Engineer: The site is a mostly helical face of a PH domain-containing protein from Gammaproteobacteria. A binder there has to deal with acidic side chains, exposed hydrophobic ones and a basic patch, all close together.

The target sequence is MKLRWSDRSTDDLAEIYWYIARNNPQNAKQWVDKLRKRARDAAHSALIGRIVPELGQADIREVFVEHYRIVYRVEDDGISVLTVFEGHRVLKL

The starting nanobody is QLQLVESGGGLVQAGGSMRLSCAASRNIVDYYMGWHRQAPGKQRELVAKIAVGFTYYADSVKGRFTISRDNTKNTVYLQMNSLKVEDTAVYYCAAKDFSSGKWYWGQGTQVTVSS

Structure prediction before any mutation:
Amino acid sequence: MKLRWSDRSTDDLAEIYWYIARNNPQNAKQWVDKLRKRARDAAHSALIGRIVPELGQADIREVFVEHYRIVYRVEDDGISVLTVFEGHRVLKL
Amino acid sequence: QLQLVESGGGLVQAGGSMRLSCAASRNIVDYYMGWHRQAPGKQRELVAKIAVGFTYYADSVKGRFTISRDNTKNTVYLQMNSLKVEDTAVYYCAAKDFSSGKWYWGQGTQVTVSS
């Protein structure tokens, strides 16, 4: 099963890494690795994620790592991660 | 100030390979690095970019181009394989400073793919 990262979600991961790394580079790496692993797991079982409540579309789902939302589109051969962000923020696609 | 200098461009036959280099004037660990290109009469477009732990490629180059970096040499590379005439463009190295939001650009290197 394929795991793809959109241009937007790549920027999101870089911002998350940068924000944490200013004070703790090892922690930043571990966090980004957790997010990537969670996305890989979702690619193997794309319907495990819940339908994003803001959108209500069956092919736009999300999984979580603590307070981070990983929002993805279900595709025929895997998933495409659309964005990654802290869950208290507003979803913008 | 971050300075970026591209090298490695030139003339190559379709189907061939070429490696571009982008030397940075300082440590690039904290910069979001990438390659963009501009063909004659077209807008500049993203080709590839590299963040910690993963890479992104435009659909037009996916599977043919590979971006990499060597932080010890402050250098970013673009390995271009299976080149097509459509890849003819000036290639620019770019870096984004997340703290300021500022973009830094090289002066570009010409890649010409002949049929």
């Amino acid at each position: 099963m394929k795991l793809r990262w959109s241009d937007r979600s790549t920027d999101d991961l870089a911002e998350i890494y940068w924000y944490i790394a200013r004070n703790n580079p090892q922690n930043a790496k571990q966090w980004v690795d957790k997010l990537r692993k969670r996305a890989r797991d979702a690619a193997h079982s794309a319907l495990i994620g819940r339908i994003v409540p803001e959108l209500g579309q069956a092919d736009i789902r999300e999984v979580f790592v603590e307070h981070y939302r990983i929002v993805y589109r279900v595709e025929d051969d895997g998933i495409s991660v659309l964005t990654v962000f802290e869950g208290h923020r507003v979803l913008k696609l | 100030q971050l300075q970026l200098v591209e090298s490695g461009g030139g003339l190559v036959q379709a189907g061939g390979s070429m490696r571009l280099s982008c030397a940075a004037s300082r440590n690039i660990v904290d910069y979001y690095m990438g390659w963009h290109r501009q063909a004659p009469g077209k807008q500049r477009e993203l080709v590839a970019k590299i963040a910690v732990g993963f890479t992104y490629y435009a659909d037009s180059v996916k599977g043919r181009f590979t971006i990499s970096r060597d932080n010890t040499k402050n250098t970013v590379y673009l390995q271009m394989n299976s080149l097509k005439v459509e890849d003819t463009a000036v290639y620019y190295c770019a870096a984004k400073d997340f703290s300021s939001g500022k973009w830094y650009w090289g002066q570009g290197t010409q890649v010409t793919v002949s049929s």

Analyst: Every structure and binding effect here is a computational prediction; none is a measurement. Numbering runs sequentially along each chain, without an antibody scheme, and swaps are always in the binder.

Engineer: Where does G53E, in CDR2, stand against the start?

Analyst: Ahead in predicted binding, so it is carried forward. Glycine's backbone hydrogen bond to target R36 gives way to a salt bridge with target K29, and that charge pairing plausibly helps. Binder F54 also reaches target V32, while binder Y32 trades contact with target A14 for a hydrogen bond to target E15.

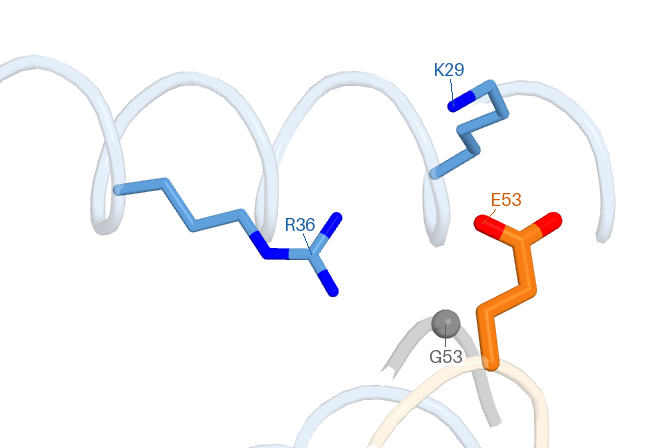
G53E near target K29 and R36, with the old binder laid onto the new pose, the old side chain gray, the new orange and target residues blue. Dashes in these pictures mark polar contacts in a single prediction; the discussion ignores those that don't recur across predictions.

Engineer: Does Y56N favor binding or disfavor it?

Analyst: Neither, by the predictions, so tyrosine stays. This CDR2 ring lies against target S6, D7 and T10. Asparagine keeps T10 and hydrogen-bonds to D7, but binder K49 loses its bonds to D7, so gain and loss may cancel.

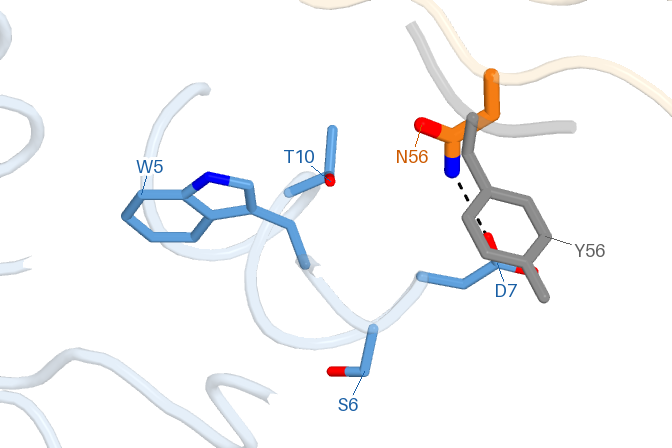
Y56N beside target W5, S6, D7 and T10.

Engineer: Is F54T/Y56T a gain in affinity?

Analyst: No, predicted affinity falls sharply. In CDR2, F54 covers target L13, A14, Y17, V32 and R36, and Y56 covers target S6, D7 and T10. With two threonines, no reliable binding pose emerges. They are probably too small to replace the rings, though neither swap is isolated.

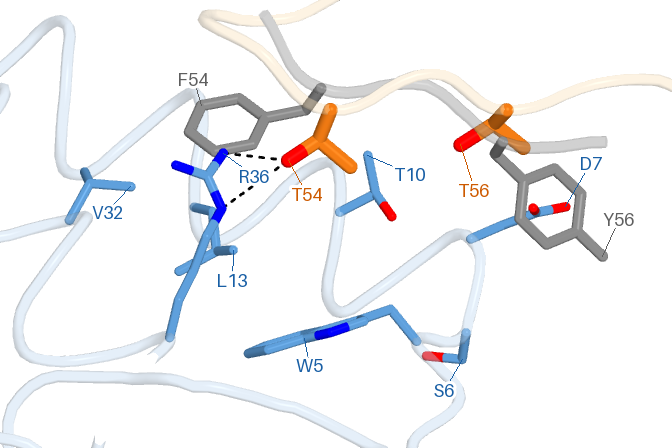
F54T/Y56T with target W5, S6, D7, T10, L13, V32 and R36.

Engineer: Does Y32R/Y56L improve binding, or is it a liability?

Analyst: It's predicted to be neutral, and isn't kept. Y32, in CDR1, rests on target D11, E15 and W18 and hydrogen-bonds to E15. Arginine instead forms salt bridges with target D7 and D11, while leucine at 56 only grazes target W5 and T10. The new charge pairs may offset the lost packing.

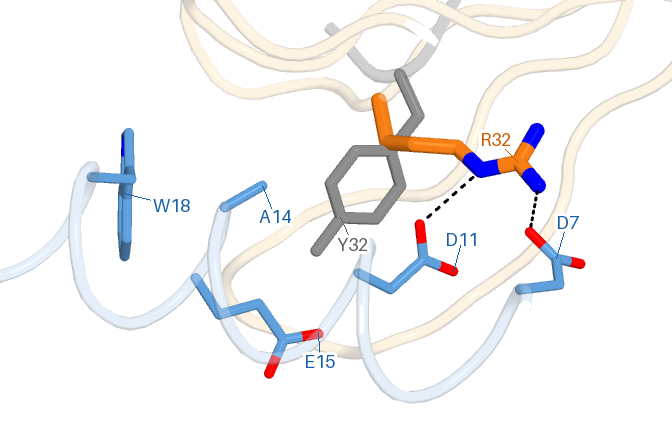
Y32R with target D7, D11, A14, E15 and W18.

Engineer: True or false: Y31L/E53Q would favor binding over the best design so far.

Analyst: False; modelled binding weakens. Either residue at CDR1 position 31 merely brushes target W18. Glutamine at 53 loses the salt bridge to target K29 and hardly reaches target R36, making the missing charge the likelier cause.

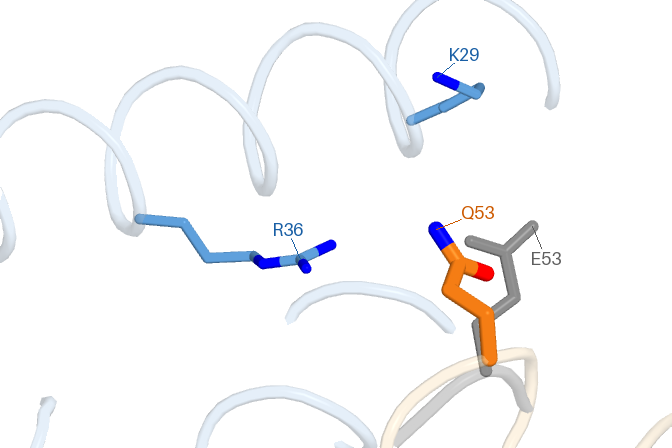
E53Q near target K29 and R36.

Engineer: Where does K102A stand against the best design so far?

Analyst: Ahead, as computed, and it is kept. Neither lysine nor alanine at this CDR3 position holds a lasting contact with the target. Binder V52 picks up target A14, but the contacts don't really explain the gain.

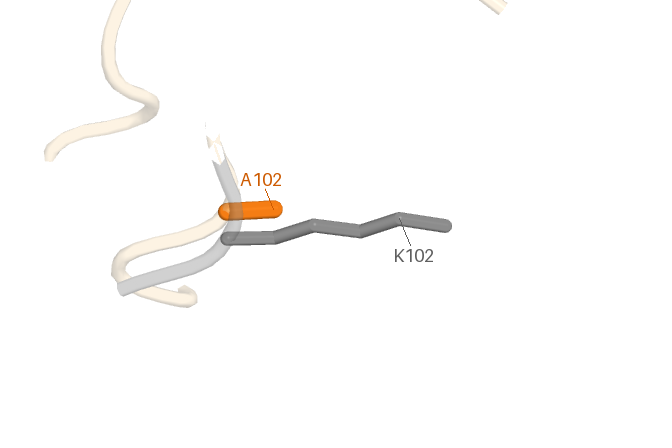
K102A, with no target residue close enough to draw.

Engineer: Does K49N favor binding or disfavor it?

Analyst: It strongly disfavors predicted binding. K49, in CDR2, forms salt bridges with target D7 and D11 and a hydrogen bond to the D7 backbone. With asparagine, the binder can't be placed with confidence. A short, neutral side chain presumably cannot hold those two acids.

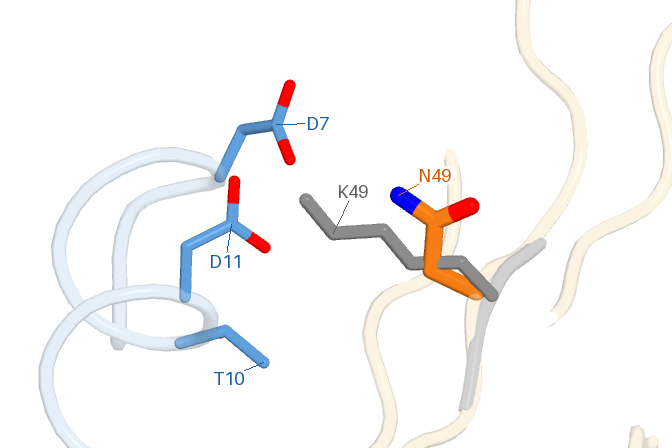
K49N laid onto the earlier design's pose, with target D7, T10 and D11.

Engineer: Does Y32D/W103R raise affinity?

Analyst: No, it lowers expected affinity. Aspartate gives up the tyrosine's packing and hydrogen bond and puts a negative charge beside target D11. Binder A51 also loses target W18. Position 103, in CDR3, has no stable contact either way, so the swap at 32 is the more likely culprit.

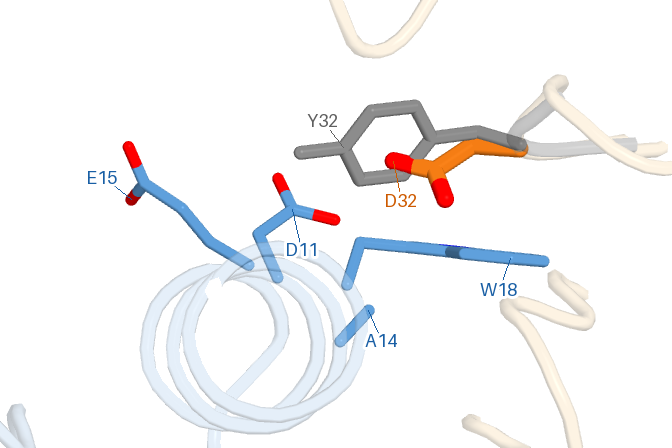
Y32D with target D11, A14, E15 and W18.

Engineer: Is E53Y/F98V an improvement or a liability?

Analyst: A predicted liability. E53 now pairs with both K29 and R36 of the target, despite sitting near target D33. Tyrosine exchanges those salt bridges for packing against target Y17 and R36. In CDR3, F98 touches target E15 and W18, whereas valine reaches only W18. Either loss could matter.

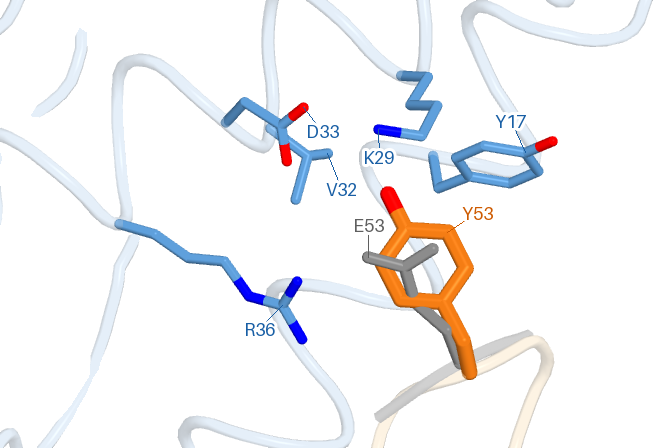
E53Y among target Y17, K29, V32, D33 and R36.

Engineer: True or false: Y32N/F98R would favor binding.

Analyst: True, in the predictions, and both swaps go forward. Arginine at 98 stays against target W18 and adds a salt bridge to target E15. Its long chain and charged tip suit a ring beside an acid. Asparagine at 32 loses the hydrogen bond to E15 and only skims target D11 and W18. The new salt bridge may outweigh that loss, but this trial doesn't separate the swaps.

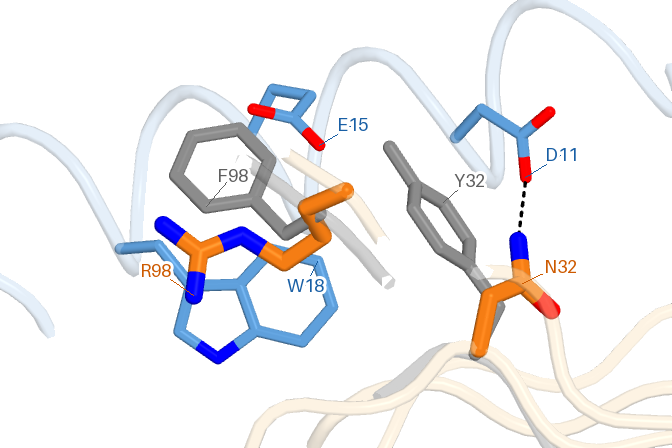
Y32N/F98R with target D11, E15 and W18.

Engineer: How does K49S/R98K compare with the best design so far?

Analyst: Far behind in computed binding. K49 ties down target D7 and D11, and R98 engages target E15 and W18, whereas the variant has no dependable pose. Lysine preserves the charge at 98, so serine at 49 is the stronger suspect, given K49N.

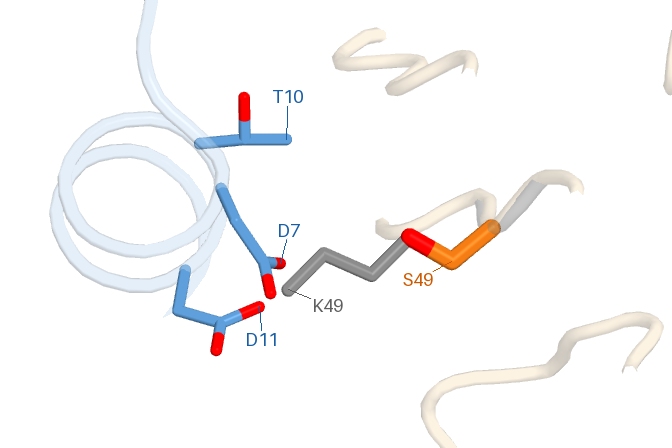
K49S laid onto the earlier design's pose, with target D7, T10 and D11.

Engineer: Does K49Q/F54L favor binding or disfavor it?

Analyst: It is predicted to disfavor it heavily, with no trustworthy pose. Glutamine lacks lysine's charge for target D7 and D11, and leucine offers less surface than the ring that covers target L13, A14, V32 and R36. Losing K49 could be enough, so leucine's own effect is unknown.

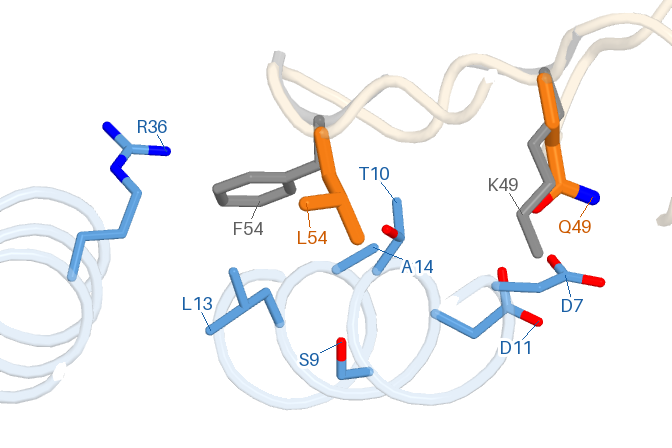
K49Q/F54L laid onto the earlier design's pose, with target D7, S9, T10, D11, L13, A14 and R36.

Engineer: Is D30E/N32Y a gain in affinity?

Analyst: Yes, predicted affinity improves, and both CDR1 swaps are kept. Aspartate at 30 scarcely reaches target W18, while the longer glutamate settles against it. Tyrosine at 32 restores packing with target D11, E15 and W18 and the hydrogen bond to E15. Both may contribute.

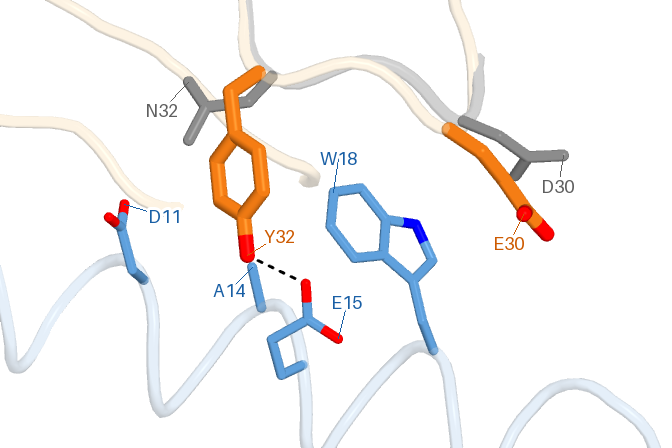
D30E/N32Y with target D11, A14, E15 and W18.

Engineer: Does Y31H/Y56F improve binding, or is it a liability?

Analyst: Neither; modelled binding is about level, so the best design so far stands. Histidine at 31 grazes target W18 as tyrosine does. Phenylalanine at 56 keeps the contacts with target S6 and D7, suggesting that the hydroxyl there adds little.

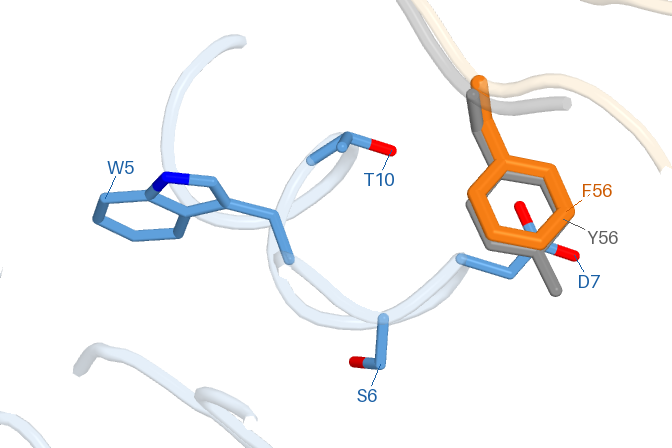
Y56F beside target W5, S6, D7 and T10.

Engineer: True or false: Y32N/E53L would favor binding.

Analyst: False; it is expected to weaken it. Asparagine replaces the tyrosine's broad contact with a hydrogen bond to target D11. Leucine leans on target Y17 and K29 and bonds through its backbone to target R36, but the glutamate's salt bridges are gone. New packing elsewhere, including binder V29 on target W18, apparently doesn't compensate.

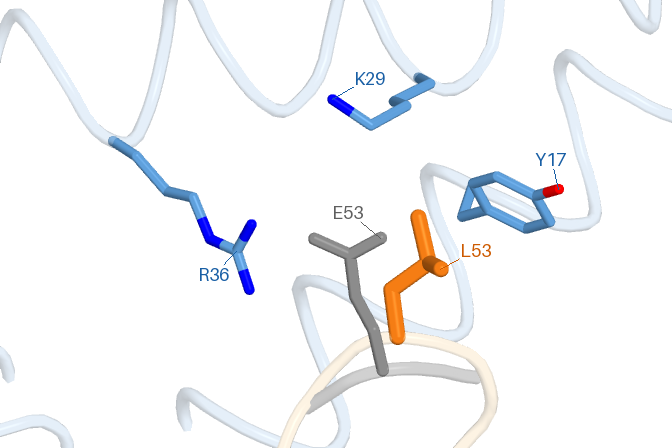
E53L with target Y17, K29 and R36.

Engineer: Where does K49R stand against the best design so far?

Analyst: Behind in predicted binding. Arginine keeps the salt bridges to target D7 and D11 and the hydrogen bond to the D7 backbone, losing only lysine's packing against D7. Its bulkier tip may fit less well, though the contacts explain little of the drop.

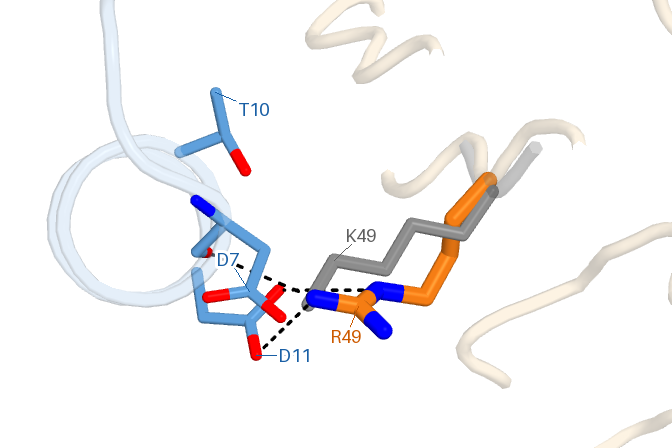
K49R with target D7, T10 and D11.

Engineer: Which design is best overall?

Analyst: The one carrying D30E/G53E/F98R/K102A, with Y32 back in place. Its predicted binding is far better than the start's, and its interface is modelled with confidence.

Its sequence is QLQLVESGGGLVQAGGSMRLSCAASRNIVEYYMGWHRQAPGKQRELVAKIAVEFTYYADSVKGRFTISRDNTKNTVYLQMNSLKVEDTAVYYCAAKDRSSGAWYWGQGTQVTVSS

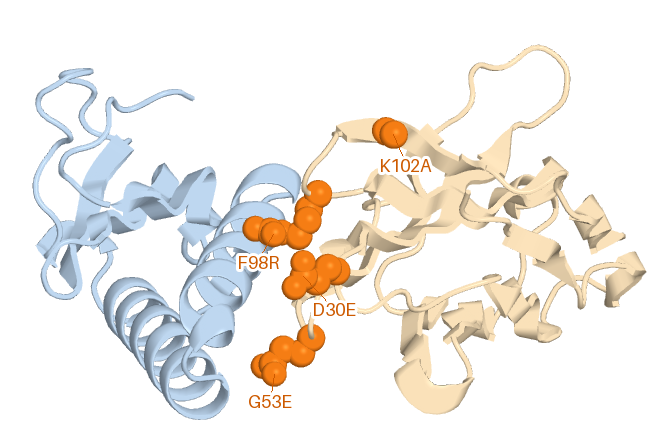
The whole final complex, with the target pale blue, the binder pale orange and side chains that differ from the start as orange spheres.

Engineer: What does this target want from a binder?

Analyst: The predictions favor matched charges around hydrophobic packing. That means lysine at binder 49 for target D7 and D11, glutamate at 53 for target K29 and R36, and probably arginine at 98 for target E15 and W18. Binder F54 covers the patch around target L13 and V32, while binder E30, Y32, A51 and V52 gather around target W18, though their separate contributions are unresolved. Alanine is preferred to lysine at 102 for unclear reasons, and binder positions 31 and 56 look tolerant.

Above all, the predictions argue against replacing K49: even arginine falls short, and every variant with a neutral residue there loses its pose. They also disfavor designs that remove the charge at 53, put an acid at 32 beside target D11, or shrink both rings at 54 and 56 together.